Biochemist: The target is a coil containing protein from Pseudomonadota, possibly just one domain of it: MDERLQKQRAVTEKLILEAASKIEGSTGFTEHKEFIVRNELGLALDALADYGKHCEVNADYWHLLKKAAEVMGLKEQVKEFRRKRQLARASAIQPGIQPDEPASGGSAG

The starting binder is a nanobody, numbered sequentially along its chain: DVQLVESGGGLVQPGGSLRLSCAASESTFSSYSRAWYRQGPGEQRELVAVIRSSGSTYYADSVKGRFTISRDNAKNMVYLLMSNLRPEDTAVYYCNRLFRGPWGQGTQVTVSS

Backbone model:
């Protein structure tokens, strides 16, 4: 038995469950739990990513999915989740709170 | 709302082929992973195949090498090409996404020995 692989699976599962905890209380989302019970951590990750595309989630959510993808060696998903994280960070500082978009000098009020 | 219309099922002999189609009405079709599920008589609904927005795929062990999932984002269509069908593939087939929305009516596939 490879203790390193067991550790990697445990870390992946913990990251997935932590991401899932950020959306607990959302209506009816349990699809990832079915995949975790079946030891299909890749499908659990896929279900959580689809949730994040459907519902608004923050950068911390995408960061957890990115970390899980890194531990699993899923290079293309790491790229995708990094991009989603950056987009979520940009949206959190959205200029829409500026009172005037032209060069009027950023009145905060 | 999402509407899902499955089609292409029917009666087929063992070893035969069918191509299932799924029309989805949602404007964000290309953003999601798409999936086929099936439910046999007296069984729970099970995941059969997934195609991700990236184009990469997953197949349940019971169908690997026999089924092919594909998608056409321009038409909002998902397909399941089923080859070398067996009686145990008899089921109602449903499409959905992995973050599941409301189910459609499904399409019946019957493989008679």
């Amino acid at each position: 038995m490879d203790e390193r692989l067991q550790k990697q699976r445990a870390v992946t599962e913990k990251l997935i469950l932590e991401a899932a905890s950020k959306i607990e209380g959302s209506t009816g989302f349990t699809e990832h739990k079915e995949f975790i019970v079946r030891n299909e951590l890749g499908l659990a990750l896929d279900a959580l990513a689809d949730y994040g595309k459907h519902c608004e989630v923050n950068a911390d959510y995408w960061h957890l999915l990115k970390k899980a993808a890194e531990v699993m060696g899923l290079k293309e998903q790491v790229k995708e989740f990094r991009r989603k994280r950056q987009l979520a960070r940009a949206s959190a500082i959205q200029p829409g709170i500026q009172p005037d978009e032209p060069a009027s000098g950023g009145s905060a009020g | 709302d999402v509407q899902l219309v499955e089609s292409g099922g029917g009666l087929v002999q063992p070893g035969g082929s069918l191509r299932l189609s799924c029309a989805a009405s949602e404007s964000t079709f290309s953003s999601y992973s798409r999936a086929w599920y099936r439910q046999g008589p007296g069984e729970q609904r099970e995941l059969v195949a997934v195609i991700r927005s990236s184009g990469s795929t997953y197949y349940a062990d019971s169908v690997k090498g026999r089924f092919t999932i594909s998608r056409d984002n321009a038409k909002n269509m998902v397909y399941l090409l089923m080859s070398n069908l067996r009686p145990e593939d008899t089921a109602v087939y449903y499409c959905n996404r992995l973050f599941r929305g409301p189910w459609g009516q499904g399409t019946q596939v019957t493989v008679s020995s």

Structural biologist: All the structures and binding effects we discuss are computed, not measured.

Biochemist: The first variant has R52Y and S53T in CDR2. Binder R52 forms a salt bridge with target D46, while S53 grazes target K53 and E80. Before I order it, does it hurt binding?

Structural biologist: Yes, predicted binding suffers, and the model cannot place the binder reliably. Tyrosine has no positive charge to pair with D46, a likely cause, though S53T may contribute. We keep the starting design.

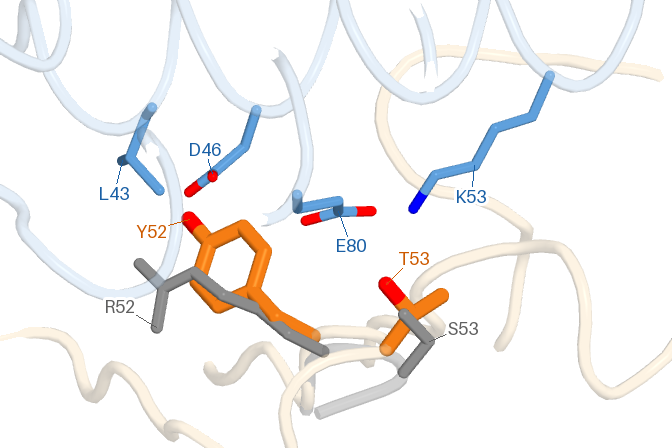
R52Y and S53T overlaid on the earlier pose near target L43, D46, K53 and E80, with old side chains gray, new ones orange and target residues blue. Dashes in these pictures mark polar contacts in a single prediction; the text goes by what most predictions agree on, which may be fewer bonds.

Biochemist: Next are Y32F and S33N in CDR1, with S53V. Binder Y32 lies against target D50, K53 and H54, hydrogen-bonding to H54, and S33 hydrogen-bonds to D50. Would this variant bind better or worse?

Structural biologist: Better, by prediction, so it becomes the working design. F32 keeps the packing without the hydrogen bond, suggesting the hydroxyl is dispensable. N33 hydrogen-bonds to target D50 and also packs against it, perhaps thanks to its longer reach. V53 only brushes target K53. The three substitutions share the credit.

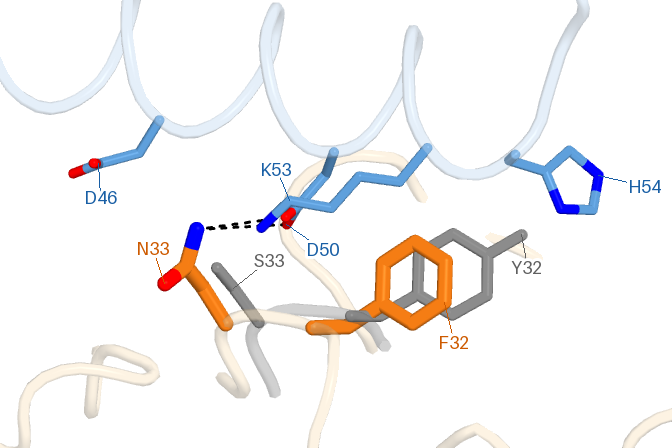
Y32F and S33N beside target D46, D50, K53 and H54.

Biochemist: What about S30T, F32N and F99I? Binder S30 has no lasting contact, F32 has the packing you describe, and F99 in CDR3 sits against target F29, D50, Y51, H54 and C55. Does binding get worse or better?

Structural biologist: Most likely neither, the prediction says, so the working design stays. Binder T30 remains unengaged, N32 hydrogen-bonds to target H54, and I99 meets target F29, E31, A47 and D50. Binder R97 now leans on H54 too. These new contacts may offset the loss of both rings.

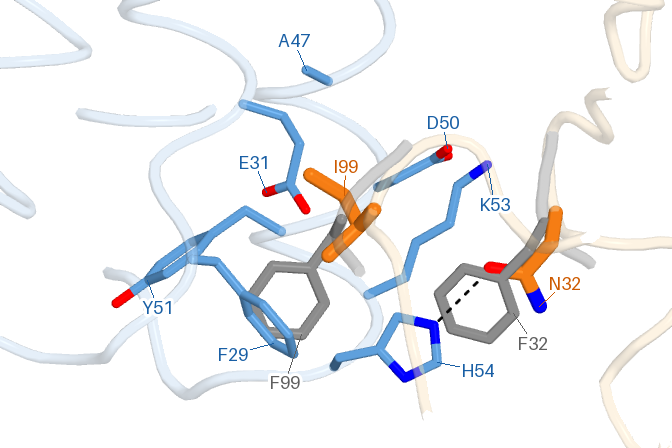
F99I and F32N among target F29, E31, A47, D50, Y51, K53 and H54.

Biochemist: Binder L98 rests on target D46 and A47, next to F99 and its largely aromatic partners. If L98P and F99G were the only differences, would binding remain the same?

Structural biologist: No, it is predicted to decrease sharply, with no dependable binding arrangement. Glycine removes a whole side chain, while proline restricts the backbone and lacks an amide hydrogen. Either could undo the CDR3 packing.

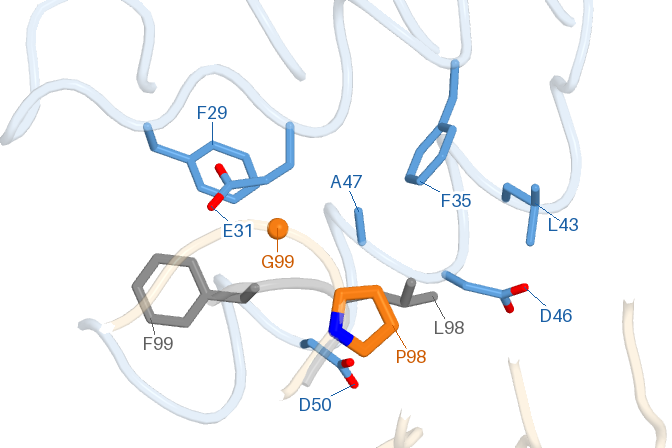
L98P and F99G overlaid on the earlier pose near target F29, F35, D46, A47 and D50.

Biochemist: Quick sanity check on L98A and F99N, at those same two packing positions: gain, loss, or wash?

Structural biologist: A large predicted loss, again without a trustworthy pose. Both residues have ordinary backbones, so I suspect the missing nonpolar surface. Alanine is short, and asparagine is a polar partner for the target's F29 and Y51.

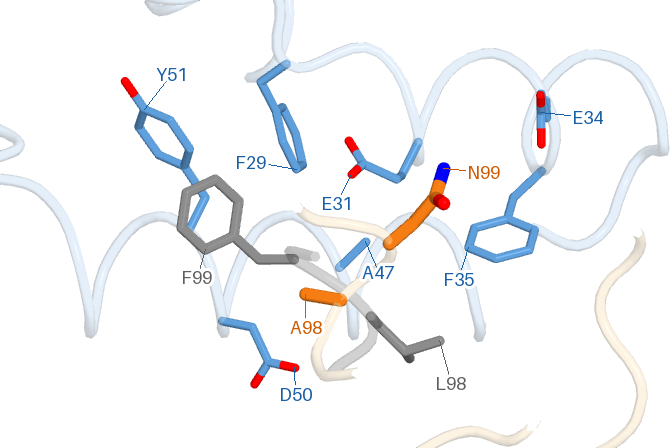
F99N and L98A overlaid on the earlier pose near target F29, F35, A47, D50 and Y51.

Biochemist: Assess whether S30D, F32T and F99L damage binding. Binder S30 is free of the target, while the F32 and F99 rings both touch target D50 and H54.

Structural biologist: They do; predicted binding suffers, and we leave them behind. Binder D30 makes no lasting contact, T32 reaches only target H54, and L99 packs against target F29, A47 and Y51. Binder T28 also picks up H54. Both rings' contacts with D50 are gone, which may matter, but no single substitution can be blamed.

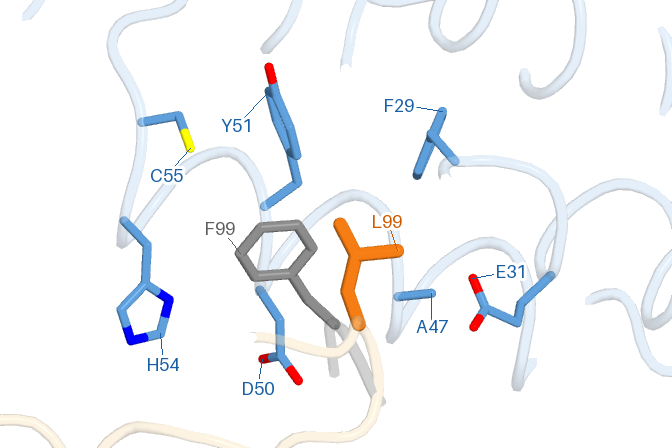
F99L among target F29, A47, D50, Y51, H54 and C55.

Biochemist: Before I order S30K, L98T and F99L, do they hurt? They replace the binder's unengaged serine, the leucine on target D46 and A47, and the ring beside target F29 and Y51.

Structural biologist: Yes, predicted binding suffers badly, and the placement becomes uncertain. The previous variant holds a pose with F99L, so I suspect L98T, which puts a smaller, polar group at a packing site. S30K could also contribute.

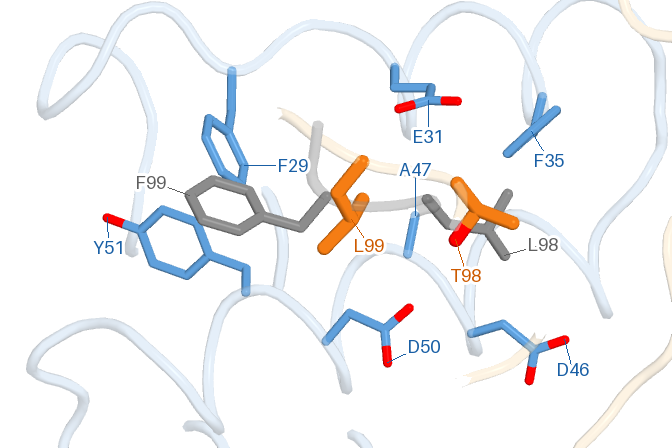
F99L and L98T near target F29, F35, D46, A47, D50 and Y51.

Biochemist: Would R52M with V53S bind better or worse than the working design? Binder R52 pairs with target D46, and V53 just skims target K53.

Structural biologist: Far worse in the prediction, with no convincing pose. Methionine is long and flexible like arginine, but uncharged. Serine at binder position 53 is compatible with the starting complex, so the missing salt bridge is the likelier explanation.

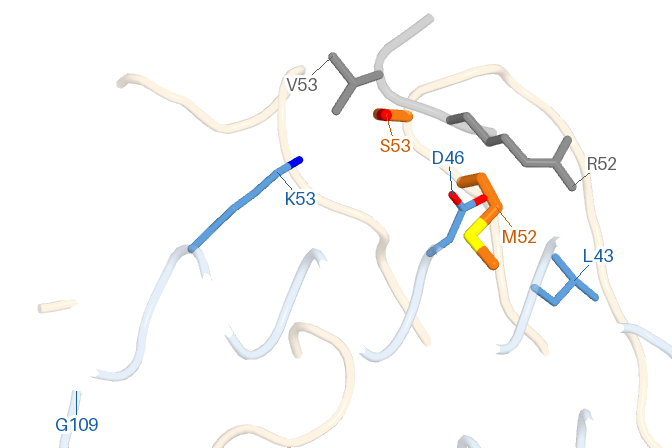
R52M and V53S near target L43, D46 and K53.

Biochemist: Now V53I, Y58R and L98F. Binder V53 lightly touches target K53, Y58 in CDR2 lies on target L43, and L98 covers target D46 and A47. Does binding get worse or better?

Structural biologist: Much worse, most likely; the model finds no reliable complex. Arginine may be a poor partner for nonpolar L43, and phenylalanine may be too bulky against the helix carrying D46 and A47. I cannot separate the three effects.

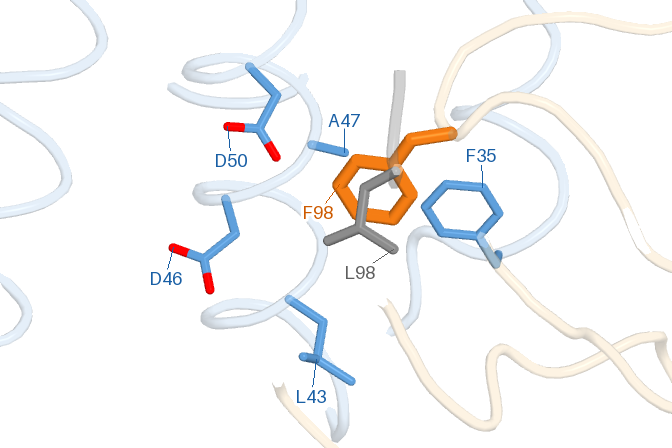
L98F near target F35, L43, D46, A47 and D50.

Biochemist: If Y58W and F99L were the only differences, would binding remain the same? Binder Y58 contacts target L43, and F99 spans target F29, D50, Y51, H54 and C55.

Structural biologist: No, it is predicted to increase, and this becomes the working design. W58 stays on L43, and L99 meets D50, Y51 and H54, although binder R100 loses a backbone hydrogen bond to target E31. The broader tryptophan ring may cover L43 better, but the contacts don't establish that, and neither substitution is tested alone.

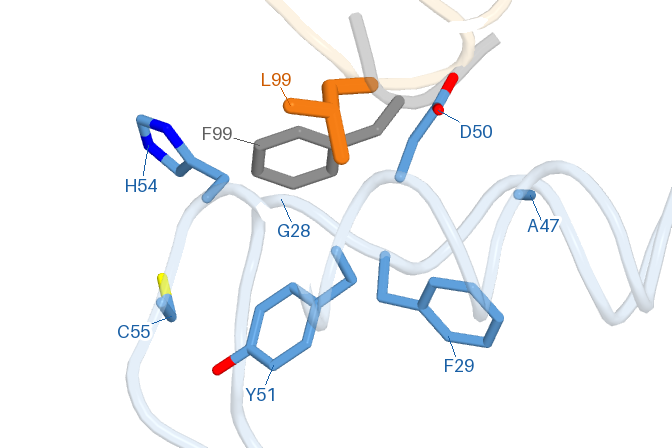
F99L among target F29, A47, D50, Y51, H54 and C55.

Biochemist: Sanity check on S30G, N33A and W58Y. Binder S30 has no stable partner, N33 hydrogen-bonds to target D50 and the backbone of D46, and W58 lies on target L43. Gain, loss, or wash?

Structural biologist: A large computed loss, with the pose unresolved. Tyrosine at binder position 58 supports earlier complexes, so I look first to N33A, since alanine's side chain cannot hydrogen-bond. The other two may add to the loss.

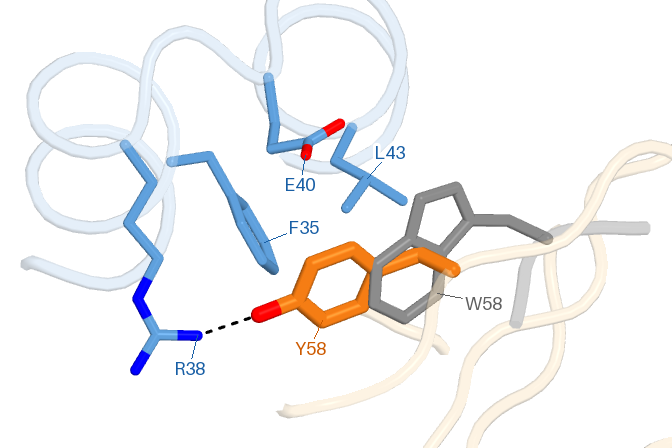
W58Y near target F35, R38, E40 and L43.

Biochemist: Assess whether W58F and L98S damage binding. Binder W58 covers target L43, while L98 packs against target D46 and A47 and makes a backbone hydrogen bond to D50.

Structural biologist: They do; predicted binding falls steeply, leaving no credible pose. Serine takes away most of leucine's nonpolar surface, echoing the alanine and threonine variants. The smaller ring at binder position 58 may cost something too.

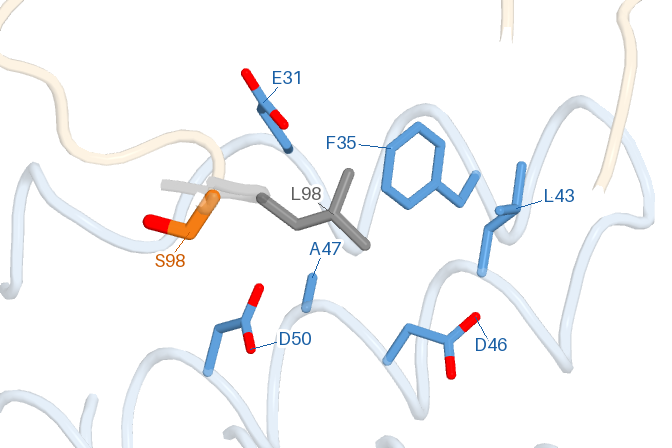
L98S overlaid on the earlier pose near target F35, L43, D46, A47 and D50.

Biochemist: Before I order W58I and R100S, do they hurt? Binder W58 sits on target L43, and R100 in CDR3 currently touches and hydrogen-bonds to target T30.

Structural biologist: Yes, predicted binding suffers greatly, and the binder has no well-defined position. Isoleucine lacks the broad ring face, and serine lacks arginine's reach and charge near the target's acidic E31 and E34. Either loss could be responsible.

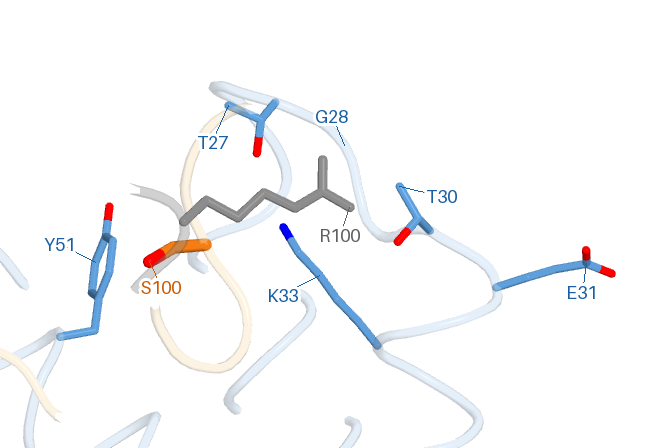
R100S near target T27, G28, T30, E31, K33 and Y51.

Biochemist: Would S31T with L98I bind better or worse? Binder S31 in CDR1 makes a backbone hydrogen bond to target K53, and L98 contacts target D46, A47 and D50.

Structural biologist: Better, as modelled, and we carry both forward. T31 keeps its hydrogen bond and adds packing on K53, plausibly through its extra methyl group. I98 loses the bond to D50 but packs on target F35 as well as D46 and A47. Binder R100 also regains its backbone hydrogen bond to target E31 and forms salt bridges with E31 and E34. Both substitutions may help.

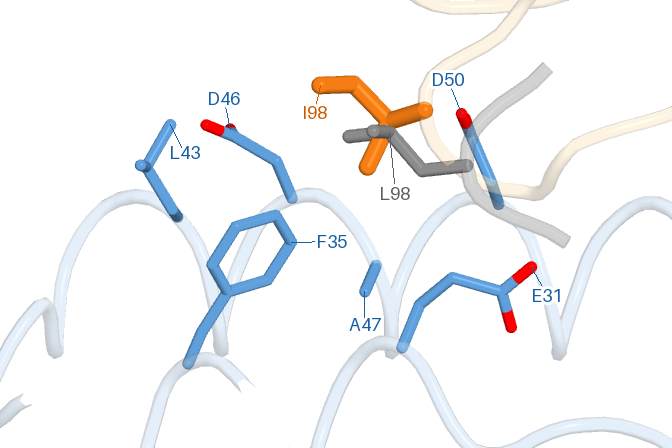
L98I among target E31, F35, L43, D46, A47 and D50.

Biochemist: Does binding get worse or better with F32P and S54D? Binder F32 lies across target D50, K53 and H54, and S54 in CDR2 touches target E76.

Structural biologist: Far worse, most likely, as no reliable pose is predicted. Proline removes the aromatic ring and could distort CDR1, while aspartate puts a negative charge beside E76. Both are plausible causes, and the working design stays.

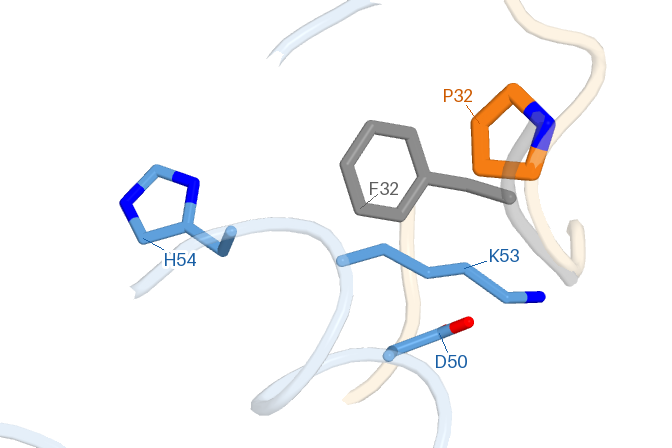
F32P overlaid on the earlier pose near target D50, K53 and H54.

Biochemist: If T28R, R97Q and L99N were the only differences, would binding remain the same? Binder T28 has no persistent contact, R97 grazes target H54, and L99 packs against target F29, D50 and H54.

Structural biologist: No, it is predicted to decrease greatly, with the placement in doubt. As in the earlier asparagine variant, a polar residue at binder position 99 probably suits this patch poorly, though the other substitutions may contribute.

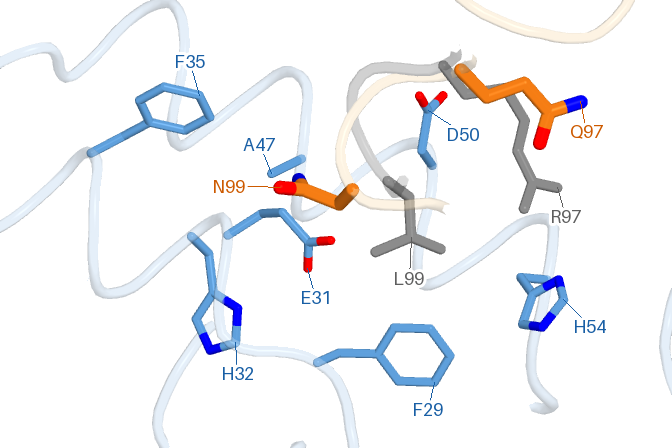
L99N and R97Q overlaid on the earlier pose near target F29, E31, F35, A47, D50 and H54.

Biochemist: Which design comes out best overall?

Structural biologist: The one carrying S31T, Y32F, S33N, S53V, Y58W, L98I and F99L. It is predicted to bind far better than the start, with moderate confidence in its interface: DVQLVESGGGLVQPGGSLRLSCAASESTFSTFNRAWYRQGPGEQRELVAVIRVSGSTWYADSVKGRFTISRDNAKNMVYLLMSNLRPEDTAVYYCNRILRGPWGQGTQVTVSS

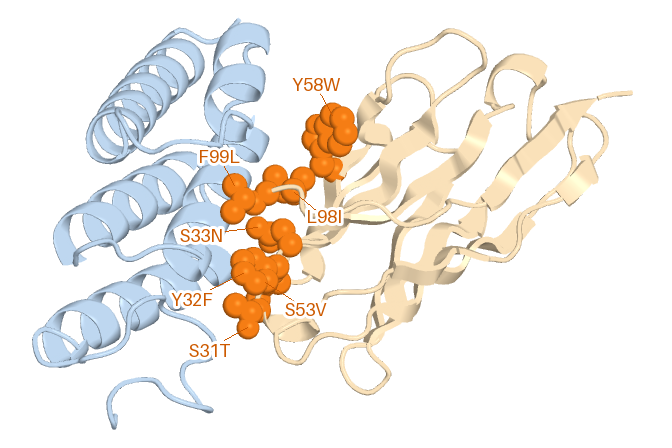
The whole final complex, with the target pale blue, the binder pale orange and side chains that differ from the start as orange spheres.

Biochemist: What does this target want from a binder?

Structural biologist: The predictions favor nonpolar packing along its helices, flanked by arginines that pair with its acidic residues. In CDR3, that means isoleucine or leucine at 98 against target F35, D46 and A47, and a sizeable nonpolar residue at 99 against target F29, D50 and H54. Binder R52 pairs with target D46, and R100 with target E31 and E34.

In CDR1, they favor T31 on target K53, F32 across target D50, K53 and H54, and N33 hydrogen-bonding to target D50 and the D46 backbone. Binder W58 covers target L43 and hydrogen-bonds to target E40, while framework L47 rests on target F35 and L43. At the edge, binder V53 and S54 touch target E80 and E76, respectively.

Every variant changes several residues, so individual preferences are inferences. With that caveat, the predictions argue against removing either arginine, putting small or polar residues at binder positions 98 and 99, or placing phenylalanine at 98. They also disfavor proline at 32 or 98, alanine at 33, a nonaromatic residue at 58, and an acidic side chain facing target E76.